The starting design was an antibody Fv, a paired heavy-chain and light-chain variable domain, seated against helices and adjoining loops of a putative transcriptional regulator from Cyanobacteriota.

Target sequence: MPMINKVKSLVDARGISVYQFRKDTGVAQTTAYGLYNNPQHLPSIRVLERICDAYNIQPNDVVERVTWNQYQDIDSLA

Starting design: VH: EVQLVQSGAEVKKPGESLKISCKGSGYTFTKYWLGWVRQMPGKGLEWMGMIYPWDSETYYSEKFKVQVTISADKSISTAYLQWSSLKASDTAMYYCARESESSAEGYGYWGQGTLVTVSS VL: DIVMTQTPLSLSVTPGQPASISCRSSQSVLLEPGIDVLHWYLQKPGQSPQLLIYEASKRFSGVPDRFSGSGSGTDFTLKISRVEAEDVGVYYCMQDLYDQGTFGQGTKVEIK

Here is the predicted structure of the unmutated complex.
Amino acid sequence: MPMINKVKSLVDARGISVYQFRKDTGVAQTTAYGLYNNPQHLPSIRVLERICDAYNIQPNDVVERVTWNQYQDIDSLA
Amino acid sequence: EVQLVQSGAEVKKPGESLKISCKGSGYTFTKYWLGWVRQMPGKGLEWMGMIYPWDSETYYSEKFKVQVTISADKSISTAYLQWSSLKASDTAMYYCARESESSAEGYGYWGQGTLVTVSS
Amino acid sequence: DIVMTQTPLSLSVTPGQPASISCRSSQSVLLEPGIDVLHWYLQKPGQSPQLLIYEASKRFSGVPDRFSGSGSGTDFTLKISRVEAEDVGVYYCMQDLYDQGTFGQGTKVEIK
Repeated sequence: MPMINKVKSLVDARGISVYQFRKDTGVAQTTAYGLYNNPQHLPSIRVLERICDAYNIQPNDVVERVTWNQYQDIDSLA
Repeated sequence: EVQLVQSGAEVKKPGESLKISCKGSGYTFTKYWLGWVRQMPGKGLEWMGMIYPWDSETYYSEKFKVQVTISADKSISTAYLQWSSLKASDTAMYYCARESESSAEGYGYWGQGTLVTVSS
Repeated sequence: DIVMTQTPLSLSVTPGQPASISCRSSQSVLLEPGIDVLHWYLQKPGQSPQLLIYEASKRFSGVPDRFSGSGSGTDFTLKISRVEAEDVGVYYCMQDLYDQGTFGQGTKVEIK
């Protein structure tokens, strides 16, 4: 089963901008906007660590296993 | 207080290697991007690249990406700029700078500069 | 690469008078609505650069309020409402959209 990132959900639930997400996590600007805009893009383990550290959360708050139907119909997950 | 202290001036010959340093203090070294900026004599500022010291993620200006290596040793809160073979055109002042806390894109803190002179 | 073009390249100002420096980028440096990744630096004679303005219009800590920035997209302006002797130096605009930075060529400000 494929994996997606939950960065959009994380950012939107906190009511913050992607800009603030980048400042909170220290990830590169390209990485922050890439993850937010493309749920099929996965963070590296080191990027995952930065995100988890910034918000004191677990890896499963940042990435998720999904069905192929969910993966292909990514707009329905938002 | 945030301080960036750079290594001393260097006088080198063409073809020699060089590694200059930038030591950060007064903040958590691994949590901020640190950039390098060149200023050739009588010229303006040129952005060379930046590093995130936690995991050494690095970005280079296209102009500099094959000419220098940017690295960091987080155990001693120190970043480095390195040449394998210096050229006379590498004669310049080199600054390290840390991103500001209110904007990840602005450099709020600067080292004192390291003058590198490369001459035969 | 995004090319940053400053005008004028040199400026001679009577103390107490205003000064204005323009910076134009070859493409938009807008990251999000209201966030342009455009910064202004001053390098005083013999010193390291110092940040004045970040994100086009926000003053960095400790910067006097006679310095102000404006603009969006491709056209930006730094203004000094009353130039003082300590403001002499070279002013640079800089962008760093998507992890790639470039500086303008600089504007030298002198007291006449």

Every structure and binding outcome described here was computed, and none was measured. Residues are numbered sequentially along each chain, without a standard antibody scheme.

On one side of the site, heavy-chain D55 and E57 formed salt bridges with target R50, while heavy-chain W33, Y52 and Y59 covered the target loop around G26 and A28. Heavy-chain E99 and E105 paired with target R22. On the other side, light-chain L31, E32, I35 and E55 gathered around target Y19 and Y33, and light-chain Y98 and D99 held target Q29 and T30. Each mutant was made from, and compared with, the parent sequence, meaning the best design at that point.

Given heavy-chain A104Y + light-chain D99N, binding was expected to diminish. The alanine had only grazed target Y19, R22 and K23, whereas the tyrosine leaned on R22. The asparagine, an uncharged counterpart of aspartate, kept hydrogen bonds to the target's Q29 backbone and T30 side chain but lost the one to the T30 backbone. Neighbouring light-chain Y98 shifted its packing from target Q29 and Y33 to T30. Either swap could have caused the decline.

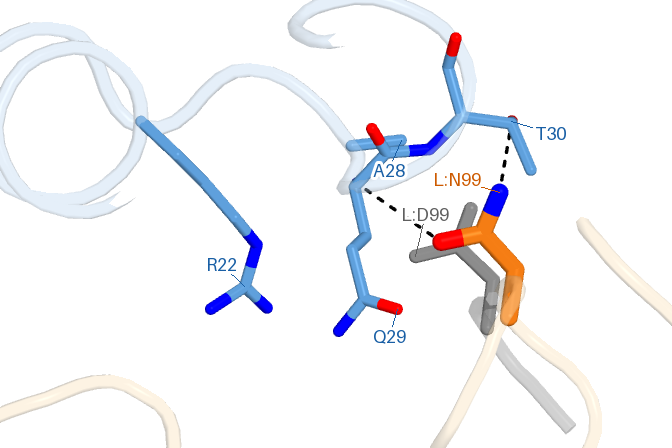
Light-chain D99N is shown with the old side chain in gray, the new one in orange, and target R22, A28, Q29 and T30 in blue. Each close-up shows one of several predicted models, with close polar atoms joined by dashes; some don't hold up in repeat predictions, and the text doesn't count them.

With light-chain D99S in place, the binder was predicted to fall far short of the parent sequence. The aspartate, in CDR-L3, had rested against target A28 and Q29 and hydrogen-bonded to the Q29 and T30 backbone and the T30 side chain. Serine scarcely reached them. These target residues lie at the start of a helix, where exposed backbone NH groups often welcome a carboxylate, which may explain why aspartate suited the spot.

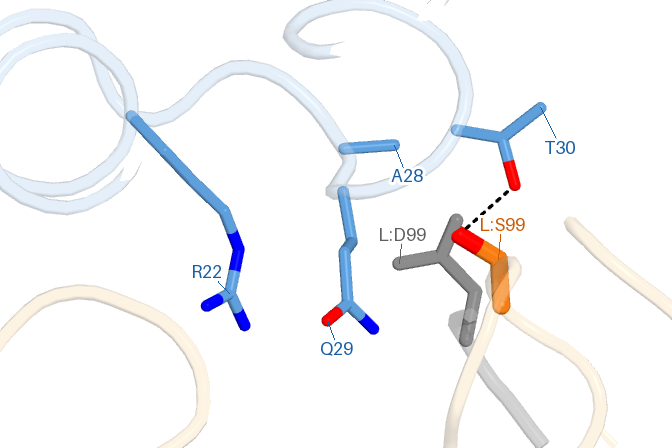
Light-chain D99S is shown beside target R22, A28, Q29 and T30.

The light-chain L31D mutant showed greatly reduced binding in the prediction. The CDR-L1 leucine had nestled among target Y19, Q29 and Y33. No reliable pose emerged for the mutant, so its contacts could not be read, but a short, charged side chain was probably a poor replacement for hydrocarbon against aromatic rings.

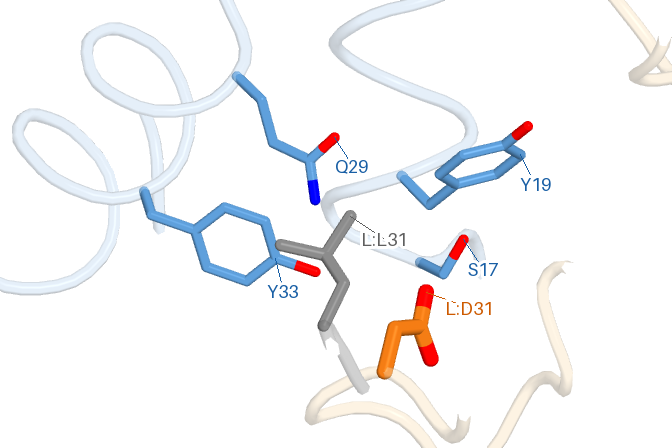
Light-chain L31D is shown among target S17, Y19, Q29 and Y33.

After heavy-chain E57W, the binder was expected to bind much more loosely. The CDR-H2 glutamate had formed a salt bridge with target R50, and the mutant could not be placed with any certainty. Losing the charge, adding a bulky ring, or both may have been responsible.

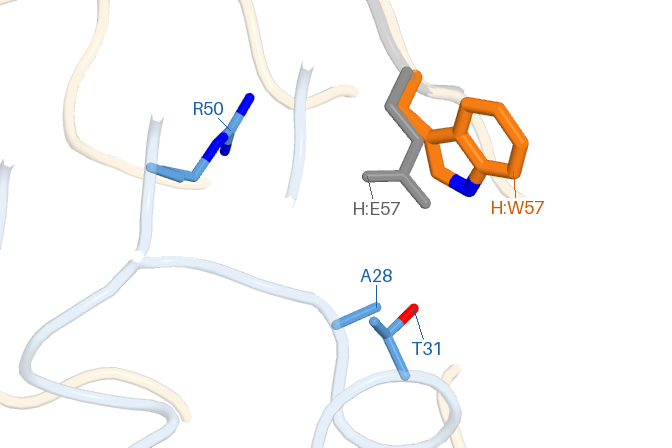
Heavy-chain E57W is shown with target A28, T31 and R50.

Modeling suggested that, upon light-chain Y98P, the binder lost much of its affinity. The tyrosine had lain against target Q29 and Y33 and bonded to Q29 through its own backbone, while proline merely brushed target T30. Proline lacks both the aromatic ring and a backbone NH, and it may also have bent the loop. Elsewhere, heavy-chain S102 and E105 picked up target K23, and heavy-chain E99 lost its salt bridge with target R22.

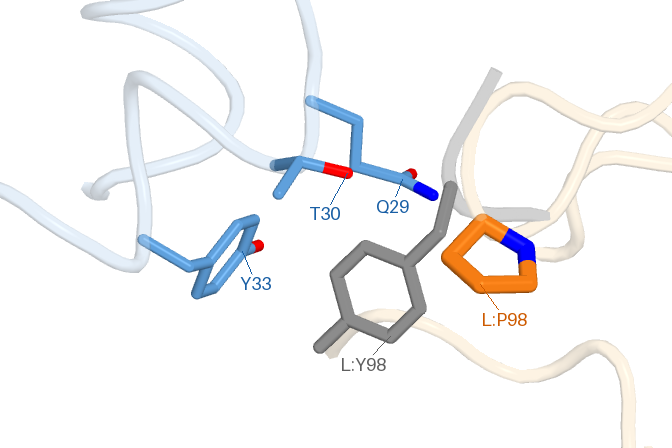
Light-chain Y98P is shown next to target Q29, T30 and Y33.

After heavy-chain E105D, the predicted affinity was higher, and this mutant became the parent sequence. The swap in CDR-H3 kept the negative charge but shortened the side chain by a methylene group. The salt bridge with target R22 gave way to a hydrogen bond with target Y19, and the backbone of heavy-chain A104 gained a hydrogen bond to target K23. The shorter acid may have let the loop settle more comfortably against the helix, a reminder that giving up a salt bridge need not be a net loss.

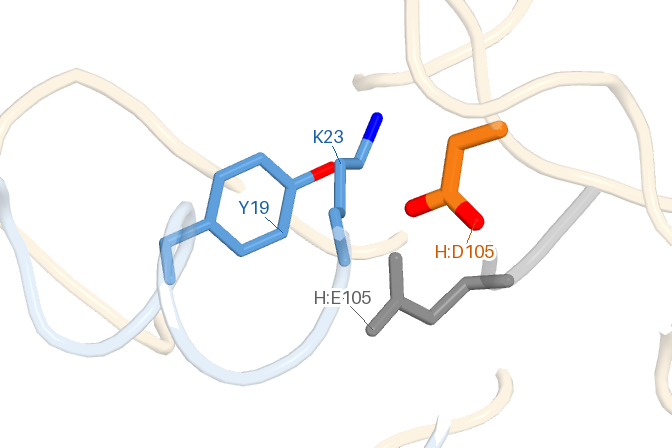
Heavy-chain E105D is shown near target Y19 and K23, with the old binder laid onto the new pose.

Given heavy-chain S102T + light-chain D99F, weaker binding was expected. The serine had touched target K23 and bonded to it through its backbone. Threonine moved that bond to target Q20 and lay against K23 and D24. Phenylalanine met target R22 and A28 but made none of the aspartate's hydrogen bonds. Target Y19 lost light-chain E55 while gaining packing from heavy-chain D105 and light-chain V37, and heavy-chain W33 came away from target A28. The missing polar bonds were a plausible cost, although neither swap was tested alone.

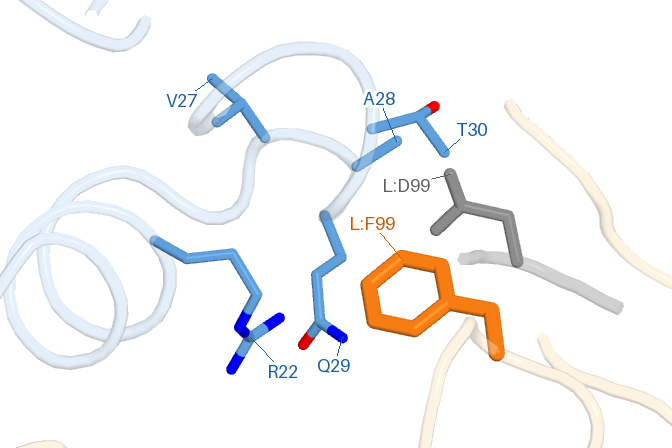
Light-chain D99F is shown with target R22, V27, A28, Q29 and T30.

With light-chain E32W in place, the modelled binder underperformed the parent sequence by a wide margin. The CDR-L1 glutamate had packed against target Y19 and Y33, hydrogen-bonding to the backbone of the former and the side chain of the latter. Tryptophan lay against target Y33 and Y36 without those bonds. Heavy-chain D105 also traded its bond to target Y19 for a salt bridge with R22, and light-chain Y98 slipped off target Y33. A larger surface apparently could not replace well-aimed polar contacts.

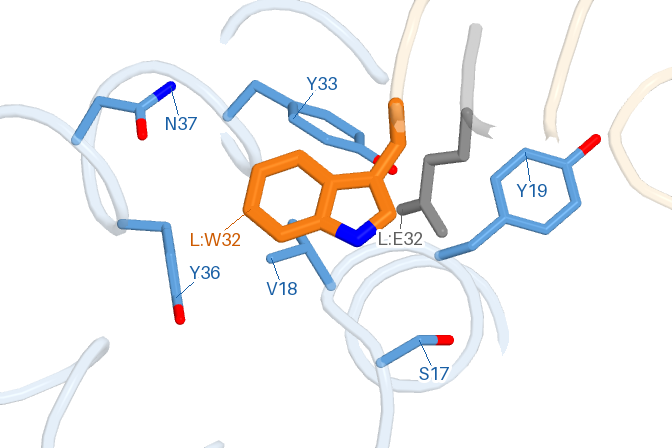
Light-chain E32W is shown amid target S17, V18, Y19, Y33, Y36 and N37.

The light-chain D99T mutant showed sharply reduced predicted binding. Threonine still touched target A28 and Q29, but the hydrogen bonds to Q29 and T30 disappeared, as did the contact between light-chain Y98 and target Y33. Taken with the serine result, this suggested that a small hydroxyl side chain could not stand in for the carboxylate.

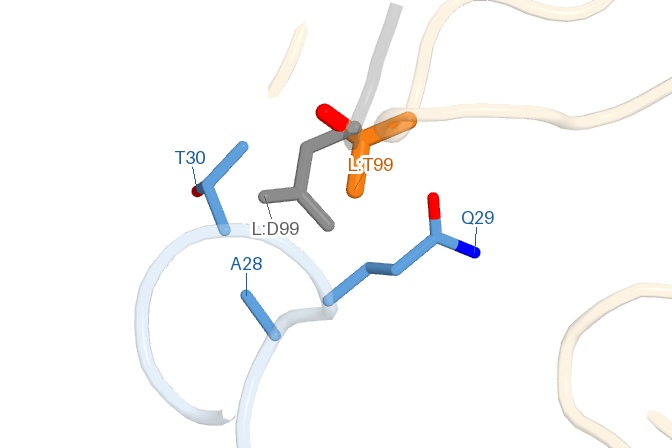
Light-chain D99T is shown beside target A28, Q29 and T30.

After heavy-chain W33E + light-chain Y98S, the binder was predicted to hold on far more loosely. The CDR-H1 tryptophan had bonded to the backbone of target G26 and covered A28, while the tyrosine had engaged target Q29 and Y33. No trustworthy pose was found. Stripping an aromatic side chain from each chain probably removed important packing, but their shares could not be separated.

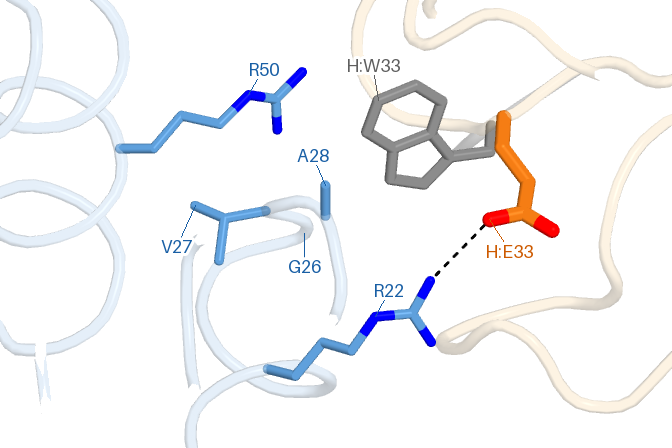
Heavy-chain W33E is shown with target R22, G26, V27, A28 and R50.

Modeling suggested that heavy-chain Y52V + light-chain D99G cost the binder a great deal of affinity. The CDR-H2 tyrosine had spanned target G26 and R50, and the aspartate had gripped target Q29 and T30. The mutant's placement was too uncertain to interpret. Glycine offers no side chain for bonding, and the earlier single swaps at light-chain 99 suggested that losing aspartate could suffice, so this said little about valine.

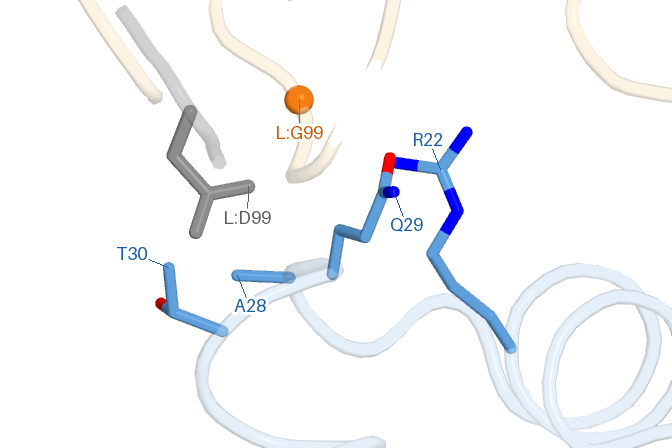
Light-chain D99G is shown near target R22, A28, Q29 and T30.

After heavy-chain E57W + light-chain D99W, the computed affinity was far lower. The acids that had engaged target R50 and target Q29 and T30 both became large, neutral rings, and no dependable pose resulted. Heavy-chain E57W had already fared poorly alone, and the second tryptophan did not rescue it.

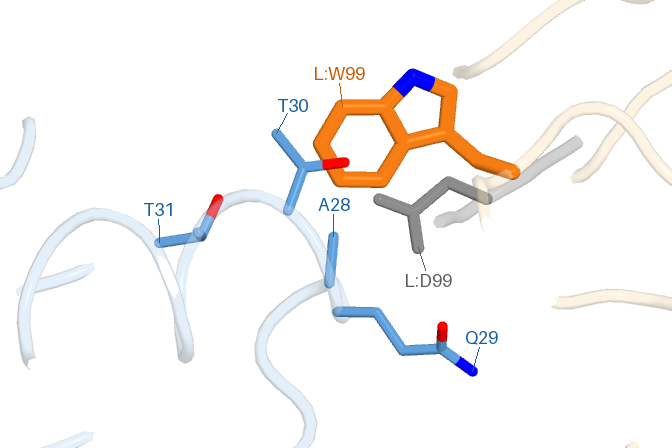
Light-chain D99W is shown by target A28, Q29, T30 and T31, with the mutant laid onto the earlier design's pose.

Given light-chain L97H, binding was expected to improve, and the swap was carried into the parent sequence. Leucine and histidine alike only skimmed target Q29, so direct contacts did not explain the gain. Farther away, the heavy-chain S102 backbone bonded to target Q20, heavy-chain D105 settled against target Y19, and light-chain E32 bonded to the target V18 backbone, while light-chain E55 lost its hydrogen bond to Y19. This CDR-L3 swap may have acted indirectly, by adjusting how the loops sat.

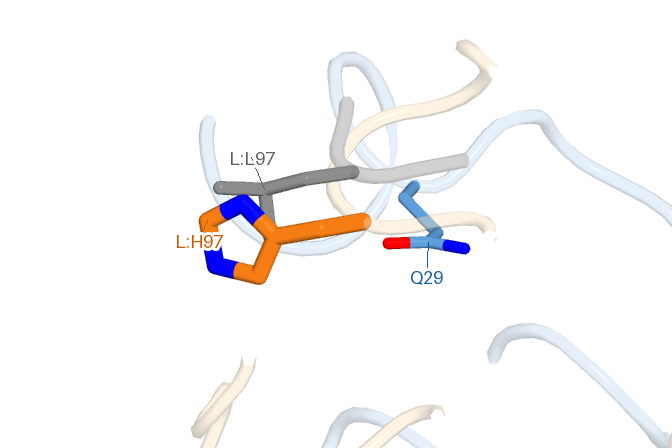
Light-chain L97H is shown alongside target Q29.

With heavy-chain W54R + E99I in place, the binder was predicted to outperform the parent sequence, and both swaps were kept. The CDR-H2 tryptophan had hydrogen-bonded to target E49. Arginine lay along target E49 and R50 and formed salt bridges with E49 and D53, acids about a helical turn apart that suit a long, positive side chain.

The isoleucine gave up the glutamate's salt bridge with target R22 and made no lasting target contact. Heavy-chain D105 took over R22 and bonded to target Q29 in place of Y19, while the heavy-chain S102 and A104 backbones lost their bonds to target Q20 and K23, respectively. The arginine's salt bridges were an appealing explanation, but less crowding of negative charge in CDR-H3 could also have helped, and neither swap was isolated.

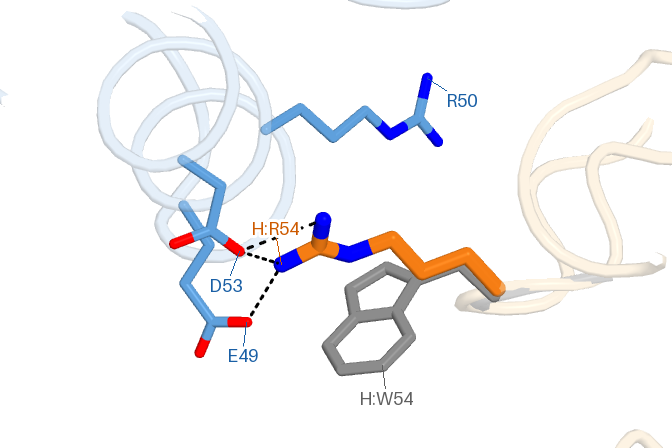
Heavy-chain W54R is shown with target E49, R50 and D53.

The heavy-chain R54D + light-chain L31Y mutant showed much weaker modelled binding. Aspartate removed the salt bridges to target E49 and D53 and placed a negative charge close to E49. Where leucine had touched target Q29 and Y33, tyrosine met V18, Y19, R22 and Q29. Target Y33 also lost its hydrogen bond from light-chain E32 and its packing with light-chain Y98. Charge repulsion and disruption around Y33 were both credible causes.

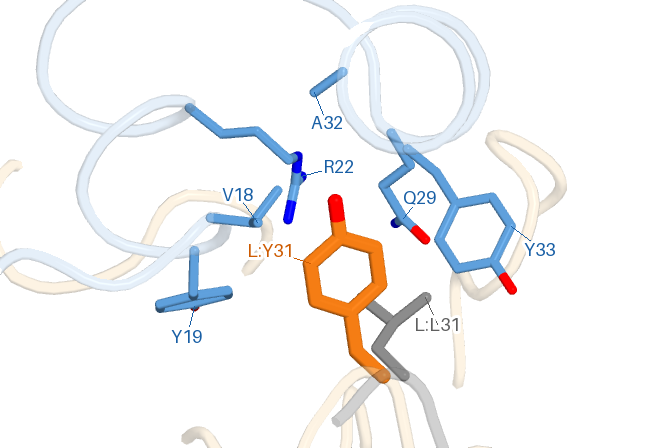
Light-chain L31Y is shown among target V18, Y19, R22, Q29, A32 and Y33.

After light-chain L31E + V37G, the binder was expected to bind more loosely. Glutamate kept the leucine's contacts with target Q29 and Y33, and added packing against Y19, a salt bridge with R22 and a hydrogen bond to Y33. Valine had only just reached target Q29, and glycine made no stable contact. Meanwhile, Q29 lost its hydrogen bonds with heavy-chain D105 and the light-chain D96 backbone. The cost of burying a charge, or the loss of support from valine, may have outweighed the new contacts.

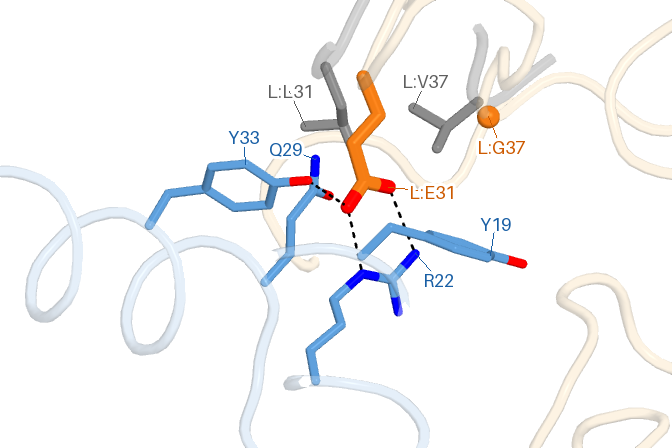
Light-chain L31E + V37G is shown with target Y19, R22, Q29 and Y33.

The best design overall carried heavy-chain W54R + E99I + E105D and light-chain L97H. It was predicted to bind far better than the starting design, and its interface was modelled with confidence.

Final design: VH: EVQLVQSGAEVKKPGESLKISCKGSGYTFTKYWLGWVRQMPGKGLEWMGMIYPRDSETYYSEKFKVQVTISADKSISTAYLQWSSLKASDTAMYYCARISESSADGYGYWGQGTLVTVSS VL: DIVMTQTPLSLSVTPGQPASISCRSSQSVLLEPGIDVLHWYLQKPGQSPQLLIYEASKRFSGVPDRFSGSGSGTDFTLKISRVEAEDVGVYYCMQDHYDQGTFGQGTKVEIK

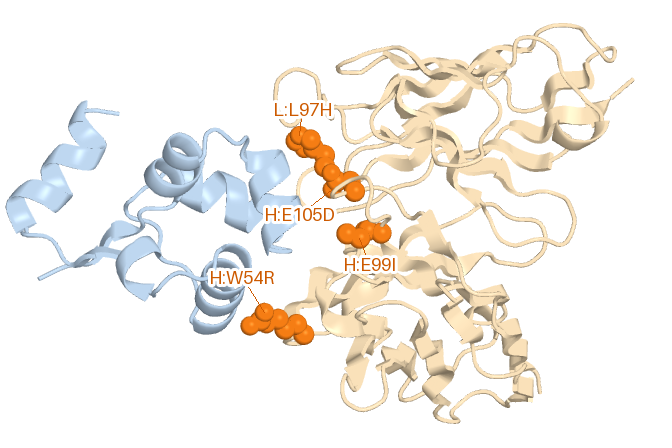
The whole final complex is shown with the target in pale blue, the binder in pale orange, and the side chains that differ from the start as orange spheres.

For this target, the predictions favored matching charge locally. Along the helix bearing target E49, R50 and D53, that meant acids at heavy-chain 55 and 57 for the target's arginine, and an arginine at heavy-chain 54 for its acids. Near target R22 and Q29, they favored aspartate over glutamate at heavy-chain 105, while the acid at heavy-chain 99 was dispensable, at least alongside W54R.

They also favored carboxylates that reached the target's backbone: light-chain D99 at target Q29 and T30, and light-chain E32 at target Y19, with a further bond to Y33. Packing came from light-chain L31 and Y98 around target Q29 and Y33, and from heavy-chain W33, Y52 and Y59 over target G26 and A28, although those heavy-chain aromatics were never swapped singly. Histidine was preferred to leucine at light-chain 97, for reasons the contacts left unclear.

The predictions argued against replacing light-chain D99, putting tryptophan at heavy-chain 57 or light-chain 32, or introducing proline at light-chain 98 or aspartate at light-chain 31. Less conclusively, they disfavored an acid facing target E49. Added bulk or new local contacts generally brought no predicted benefit when the hydrogen bonds around target Y19, Q29, T30 and Y33 were lost without replacement.